# Tuning a minibinder against NusB

The target is the transcription antitermination protein NusB from Deinococcus: MSDQTRRQKNQPTGSRRNSREFAFRVIFEAEQGKQDMQDTFSRVLAASRQGDSEVYPELTPEAEQFAEDLALTFDRNKDGVDQALKMSITGWTFSQMPQTDVNVLRIAATEMIFFRTDPPVVIESAIRMARRFGSDESGRFVNSVLDKLAKGLQDGSVPRPVQTRDVEHSEGEEQ

The starting design is a 63-residue minibinder: MIIKKIAKEILEYIENNDPTQDEVRSKIKKVAKENGLSASEYVELYLEVIERFQELRRRRRRQ

In silico complex, binder last:
Amino acid sequence: MSDQTRRQKNQPTGSRRNSREFAFRVIFEAEQGKQDMQDTFSRVLAASRQGDSEVYPELTPEAEQFAEDLALTFDRNKDGVDQALKMSITGWTFSQMPQTDVNVLRIAATEMIFFRTDPPVVIESAIRMARRFGSDESGRFVNSVLDKLAKGLQDGSVPRPVQTRDVEHSEGEEQ
Amino acid sequence: MIIKKIAKEILEYIENNDPTQDEVRSKIKKVAKENGLSASEYVELYLEVIERFQELRRRRRRQ
Repeated sequence: MSDQTRRQKNQPTGSRRNSREFAFRVIFEAEQGKQDMQDTFSRVLAASRQGDSEVYPELTPEAEQFAEDLALTFDRNKDGVDQALKMSITGWTFSQMPQTDVNVLRIAATEMIFFRTDPPVVIESAIRMARRFGSDESGRFVNSVLDKLAKGLQDGSVPRPVQTRDVEHSEGEEQ
Repeated sequence: MIIKKIAKEILEYIENNDPTQDEVRSKIKKVAKENGLSASEYVELYLEVIERFQELRRRRRRQ
């Protein structure tokens, strides 16, 4: 028995793009405020639902969960994600990069490493965010770094980070 | 609301002074500190100003 009447809640029409942008905003706020990632996600989600809905499309429950999974997976594995990115950046440090470029790379790398999303899908989304919140130069830089990361993960020259153990209820993988 | 008003003031500064991107970032940080913005408000201001700044730079390059 299929139920077509609950299309808004059960339809995966919330863009994964919107989820990635949401997660990007959350990690930016959490890093800026030196605040707990899960608390920041919950606060931003609540504010989004109560704010001007003309600007924020409503996320489906699946899109909300994907955004939370991205943000929390990055938070649990920040050192490993940042190390993998640093191995994929030539001649630069994070301190030399705009915070928005860093955070786009962090969300994209988290998805590529731990969610195993196909690299072209991740990279296209990351370039779009980098151009929107940075510059055209940001888009080209992000493309170069993530292309190198994808190749390094595939050929083993960038070891996949060991996932940091987490005893909380949130789950990013099966046991 | 208040963030949109502050963003408009920074954008007027940009139009009148033609700053570099690093100068824009510094201005955002300074104005945010002067107004006691929360982390959430800072991020909102930053993203709104930078997005608009890039649009303005693209228009000038097409001239």

The site on NusB centers on the aromatic residues F24, F28 and F133. Around them lie polar and charged side chains, including R25, E29, Q32 and R132, and loops spanning D52 to Y56 and G134 to D136. The binder meets this surface mainly through its third helix.

Every structure and outcome here is a model's prediction, not a lab measurement. Each mutant is compared with the parent, meaning the best design so far.

## I50E

Is I50E predicted to be a stronger binder than the parent, or a weaker one?

Result: A weaker one. In helix 3, the binder's I50 rests against target F133, while the glutamate mutant has no reliable pose. A charge probably suits this aromatic neighbor poorly, and I50 stays.

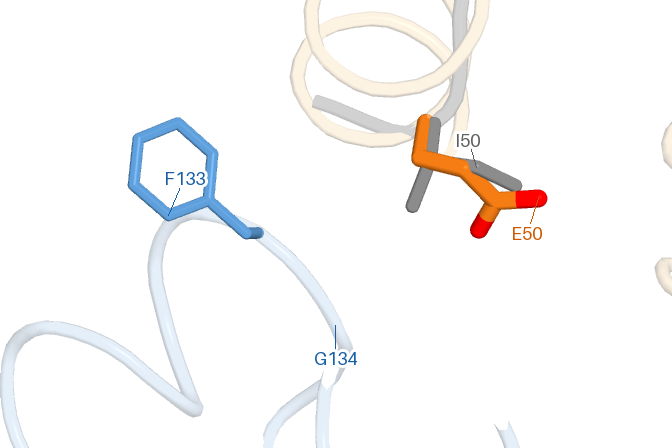
I50E near target F133 and G134, with the old side chain gray, the new one orange and target residues blue. Here and below, any dashes link polar atoms that lie close in one sampled model; a bond that most other predictions lack is treated as absent in the text.

## R25G

True or false: R25G would boost the binder's affinity.

Result: False; predicted affinity goes down. The binder's R25 reaches from helix 2 to target P98. Glycine removes that side chain and may loosen the helix, and the model cannot place the mutant confidently. The arginine stays.

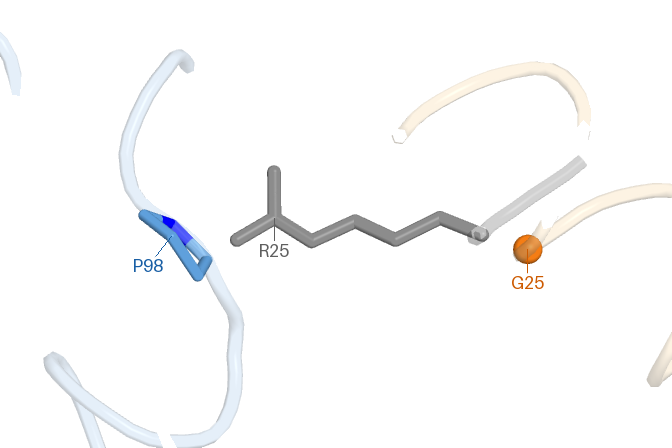
The binder's R25G change beside target P98.

## A39I

Would A39I hurt the binder's grip?

Result: Yes, it is expected to weaken binding. The binder's A39, in helix 3, sits against target Q32. With isoleucine the pose becomes uncertain, perhaps because a branched side chain crowds this spot. The change is dropped.

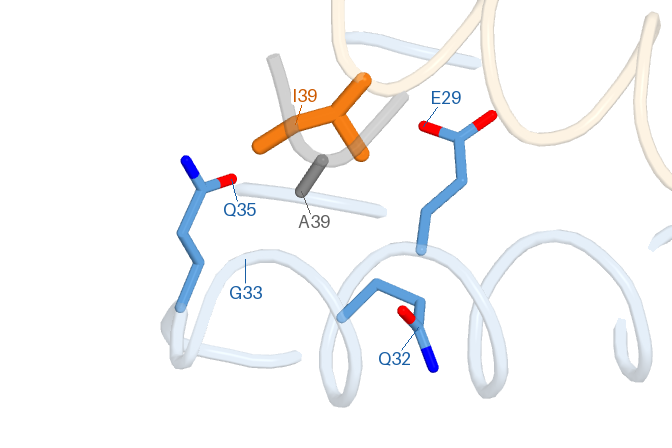
A39I among target E29, Q32, G33 and Q35.

## A39T

Does the A39T mutant bind more tightly than the parent?

Result: No; modelled binding is weaker. Threonine is smaller and more polar than isoleucine, yet it too leaves the pose unsettled. That suggests even modest bulk is unwelcome beside target Q32, and alanine remains.

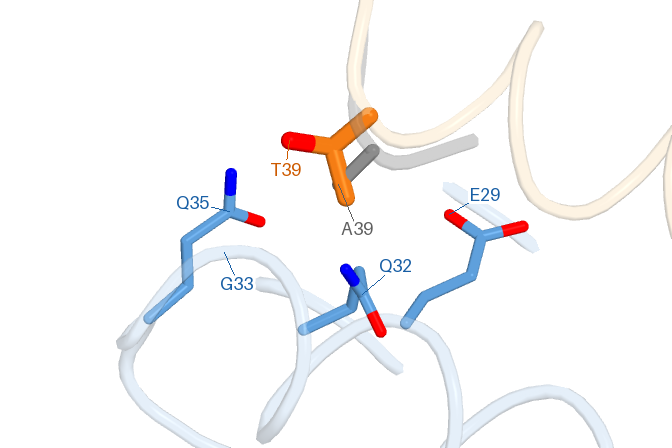
A39T with target E29, Q32, G33 and Q35.

## E51K

Is binding gained or reduced with E51K?

Result: Reduced, in the prediction. The binder's E51, in helix 3, forms a salt bridge with target R132. Lysine puts two positive charges together, and the pose shifts, rearranging hydrogen bonds to the target backbone. Repulsion is a likely cause, and the parent stands.

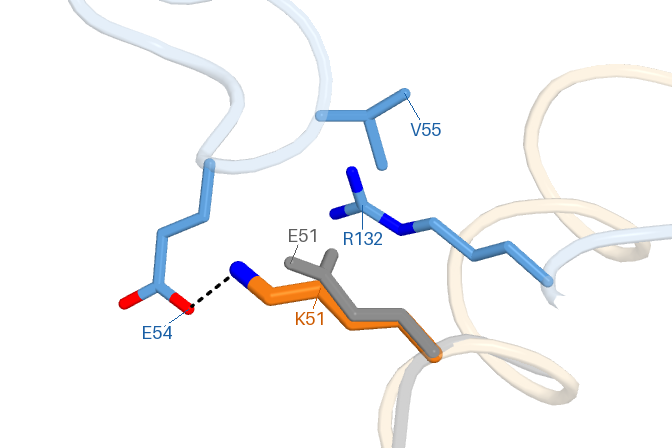
E51K near target E54, V55 and R132, with the old binder laid onto the new pose.

## L47I

Should L47I go into the affinity-maturation round?

Result: No; it seems to undermine predicted binding. From the middle of helix 3, L47 touches target F24, R25, F28 and F133. Isoleucine loses F24 and F28, and the binder's R58 and R61 lose polar links to target R131 and D136. Both side chains are hydrophobic, so shape probably makes the difference.

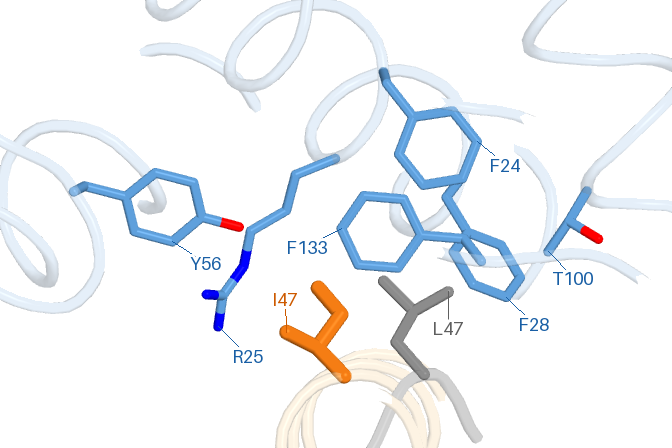
L47I amid target F24, R25, F28, Y56, T100 and F133.

## E48V

Which better describes the E48V mutant: stronger than the parent, or weaker?

Result: A stronger binder, as modelled, and the new parent. E48 in helix 3 has no lasting target contact, whereas valine grazes target V55. The binder's E44 also gains a hydrogen bond to target S53. The benefit may come from a better fit along this acidic loop.

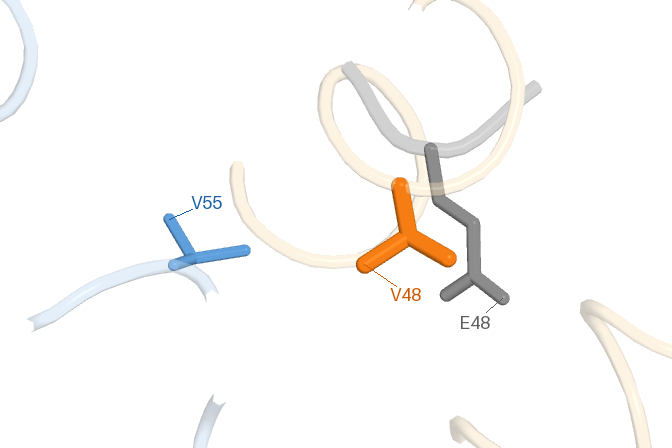
E48V beside target V55.

## M1W, Q21N, Y46M and R58Y

True or false: M1W, Q21N, Y46M and R58Y together would raise affinity.

Result: False; computed affinity falls, and the set is dropped. At the binder's tip, W1 loses methionine's faint touch on target D52. In helix 2, N21 keeps a hydrogen bond to the backbone of target G134 and adds contact with S135.

In helix 3, M46 holds target F28 but loses T100, while Y58 gives up arginine's links to target R131 and D136. These losses may outweigh the new contacts, though no single change can be blamed.

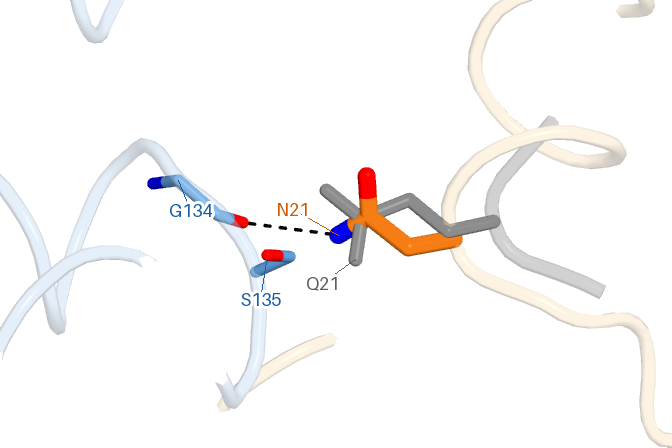
Q21N beside target G134 and S135.

## Y42Q

Would Y42Q loosen the binder's hold on NusB?

Result: Yes, predicted binding is far weaker. The parent's Y42, in helix 3, lies against target Q32, and the glutamine mutant finds no dependable pose. A broad ring may be needed to seat this end of the helix. The change is rejected.

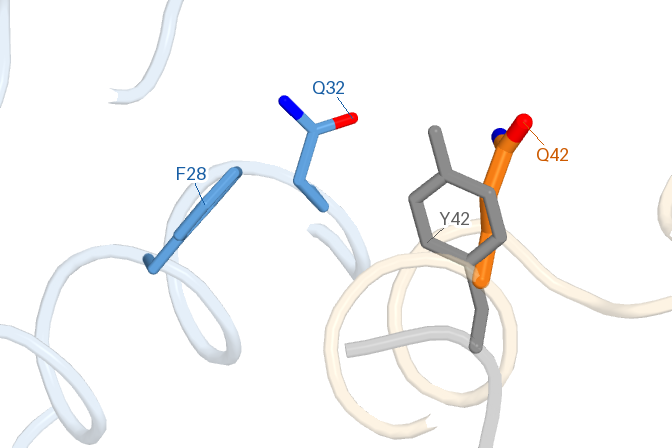
Y42Q near target F28 and Q32.

## A39K

Does A39K make the binder hold more tightly than the parent?

Result: No; computed binding is much weaker. Lysine trades alanine's contact with target Q32 for one with G33. As with isoleucine and threonine, the larger side chain seems to fit less well, so A39 stays.

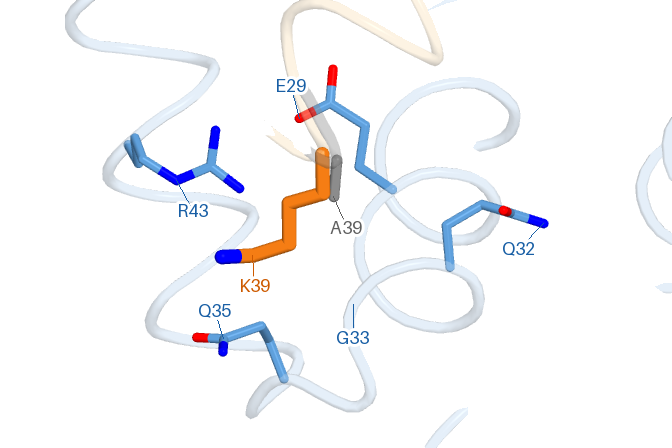
A39K among target E29, Q32, G33, Q35 and R43.

## Q54N

Is binding gained or reduced with Q54N?

Result: Gained, by prediction, and the change is kept. The binder's Q54, in helix 3, hydrogen-bonds to the backbone of target G134 and leans on G134 and S135. Asparagine bonds to the backbones of both R132 and G134. Its shorter reach appears to position the amide better, although some contacts elsewhere disappear.

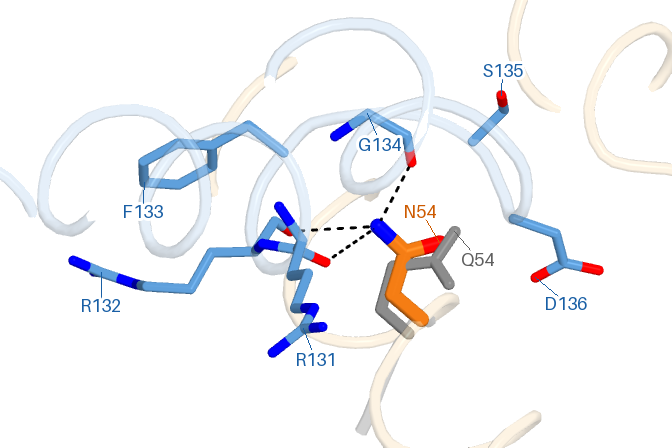
Q54N along target residues R131 to D136.

## Y46F

Should Y46F be carried into affinity maturation?

Result: No; it seems to weaken modelled binding. Either ring at this helix 3 position contacts target F28 and T100, so local packing does not explain the preference for tyrosine. Farther away, the binder's K4 loses a salt bridge to target E54, while its R25 regains target P98.

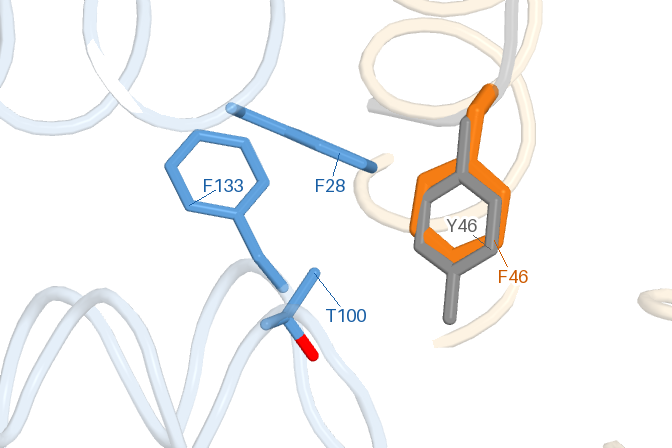
Y46F with target F28, T100 and F133.

## Y42F

Is the Y42F mutant a stronger binder than the parent, or a weaker one?

Result: Stronger in the model, so it becomes the parent. Phenylalanine touches target F28 and Q32, just as tyrosine does in the preceding design. Together with Y42Q, this suggests that the ring is what matters. The contacts do not reveal why removing the hydroxyl helps.

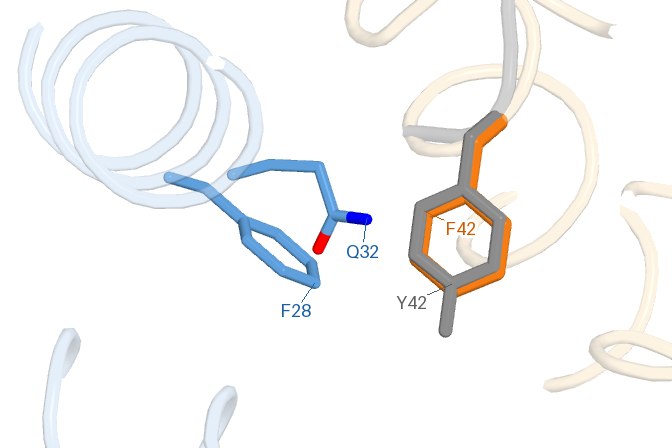
Y42F beside target F28 and Q32.

## Q21T, A39Y, F42H and L47W

True or false: combining Q21T, A39Y, F42H and L47W would boost affinity.

Result: False; predicted affinity drops sharply, and none is kept. The binder's Y39 adds hydrogen bonds to the backbones of target E29 and G33, and W47 extends to target V55 and Y56. However, T21 loses the bond to target G134, H42 makes no stable contact, and the binder's Y46 leaves target F28. The bulky newcomers may disturb the aromatic packing, but their effects cannot be separated from the rest.

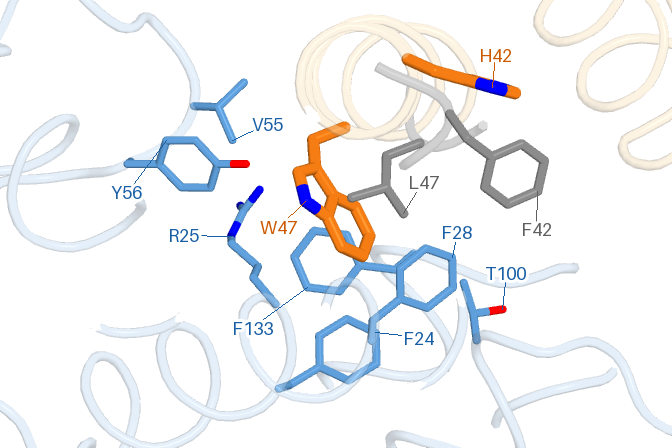
L47W and F42H with target residues including F24, F28, V55, Y56 and F133.

## A7K, Q21S, I50M and E51A

Would A7K, Q21S, I50M and E51A together hurt the binder's grip?

Result: No, they are predicted to improve it, and all are carried forward. In helix 1, K7 forms a salt bridge with target E54 where alanine had no steady contact. The binder's S21 keeps target S135 but loses the bond to G134. M50 and A51 both stay against target F133, though the salt bridge to R132 is gone.

The binder's E44 also gains links to target R25 and S53. The new charge pairs may outweigh the lost one, but the credit belongs to the group.

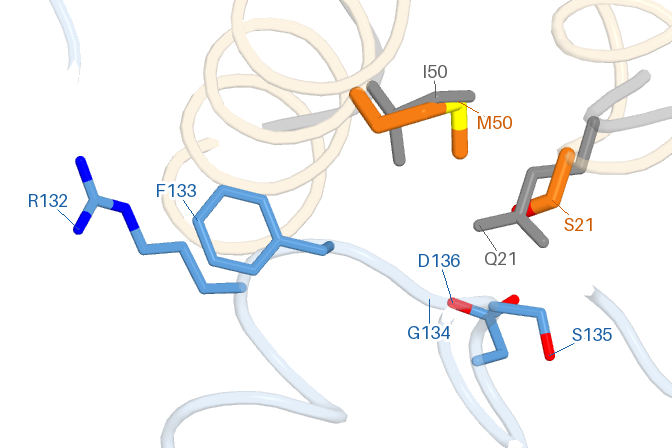
Q21S and I50M near target residues R132 to D136.

## Y46Q, L47F, M50V and R61N

Does a mutant with Y46Q, L47F, M50V and R61N bind more tightly than the parent?

Result: No; expected binding is far weaker, and the parent stands. Along helix 3, Q46 only brushes target F28 and T100, where tyrosine sat against both, and N61 loses the salt bridge to target D136. F47 and V50 keep the same partners, but the binder's F42 comes off target F28. Thinner packing around F28 is one plausible cause.

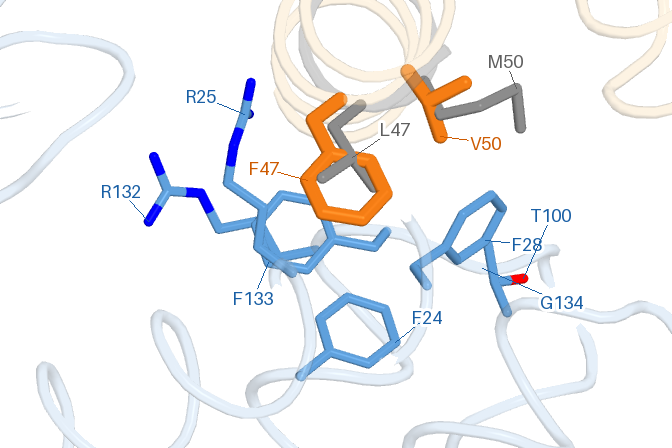
L47F and M50V with target residues including F24, F28, R132 and F133.

## The resulting design

The best design carries A7K, Q21S, Y42F, E48V, I50M, E51A and Q54N. It has a confidently modelled interface and is predicted to bind far better than the start.

Its sequence is: MIIKKIKKEILEYIENNDPTSDEVRSKIKKVAKENGLSASEFVELYLVVMARFNELRRRRRRQ

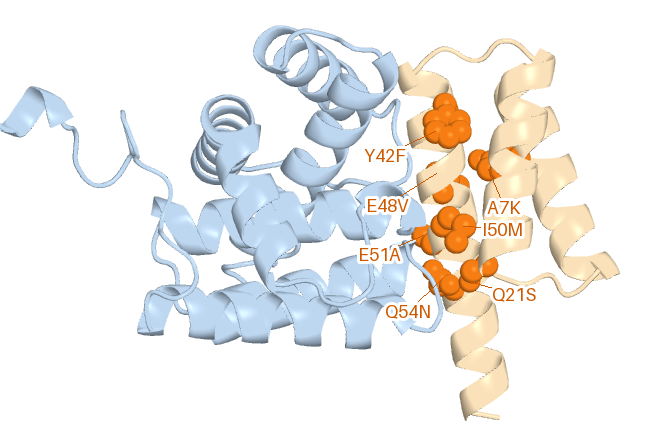
The final complex, with the target pale blue, the binder pale orange and side chains that differ from the start as orange spheres.

## What NusB wants from a binder

The predictions favor a well-fitted hydrophobic face on helix 3, covering target F24, F28 and F133. On the binder, that means phenylalanine at 42, tyrosine at 46, leucine at 47 and a nonpolar residue such as methionine or isoleucine at 50, alongside the untested V43. They also favor a small alanine at 39, valine over glutamate at 48, and arginine over glycine at 25.

Around that core, the preferred binder uses N54 to hydrogen-bond to the target backbone. It pairs K7 with target E54, E44 with target R25, and R57 and R61 with target D136, though none of these charge pairs is tested alone.

The predictions argue against larger side chains at binder position 39, glutamine in place of the ring at 42, a negative charge beside target F133 and a lysine facing target R132. Even conservative swaps such as L47I and Y46F can cost modelled affinity.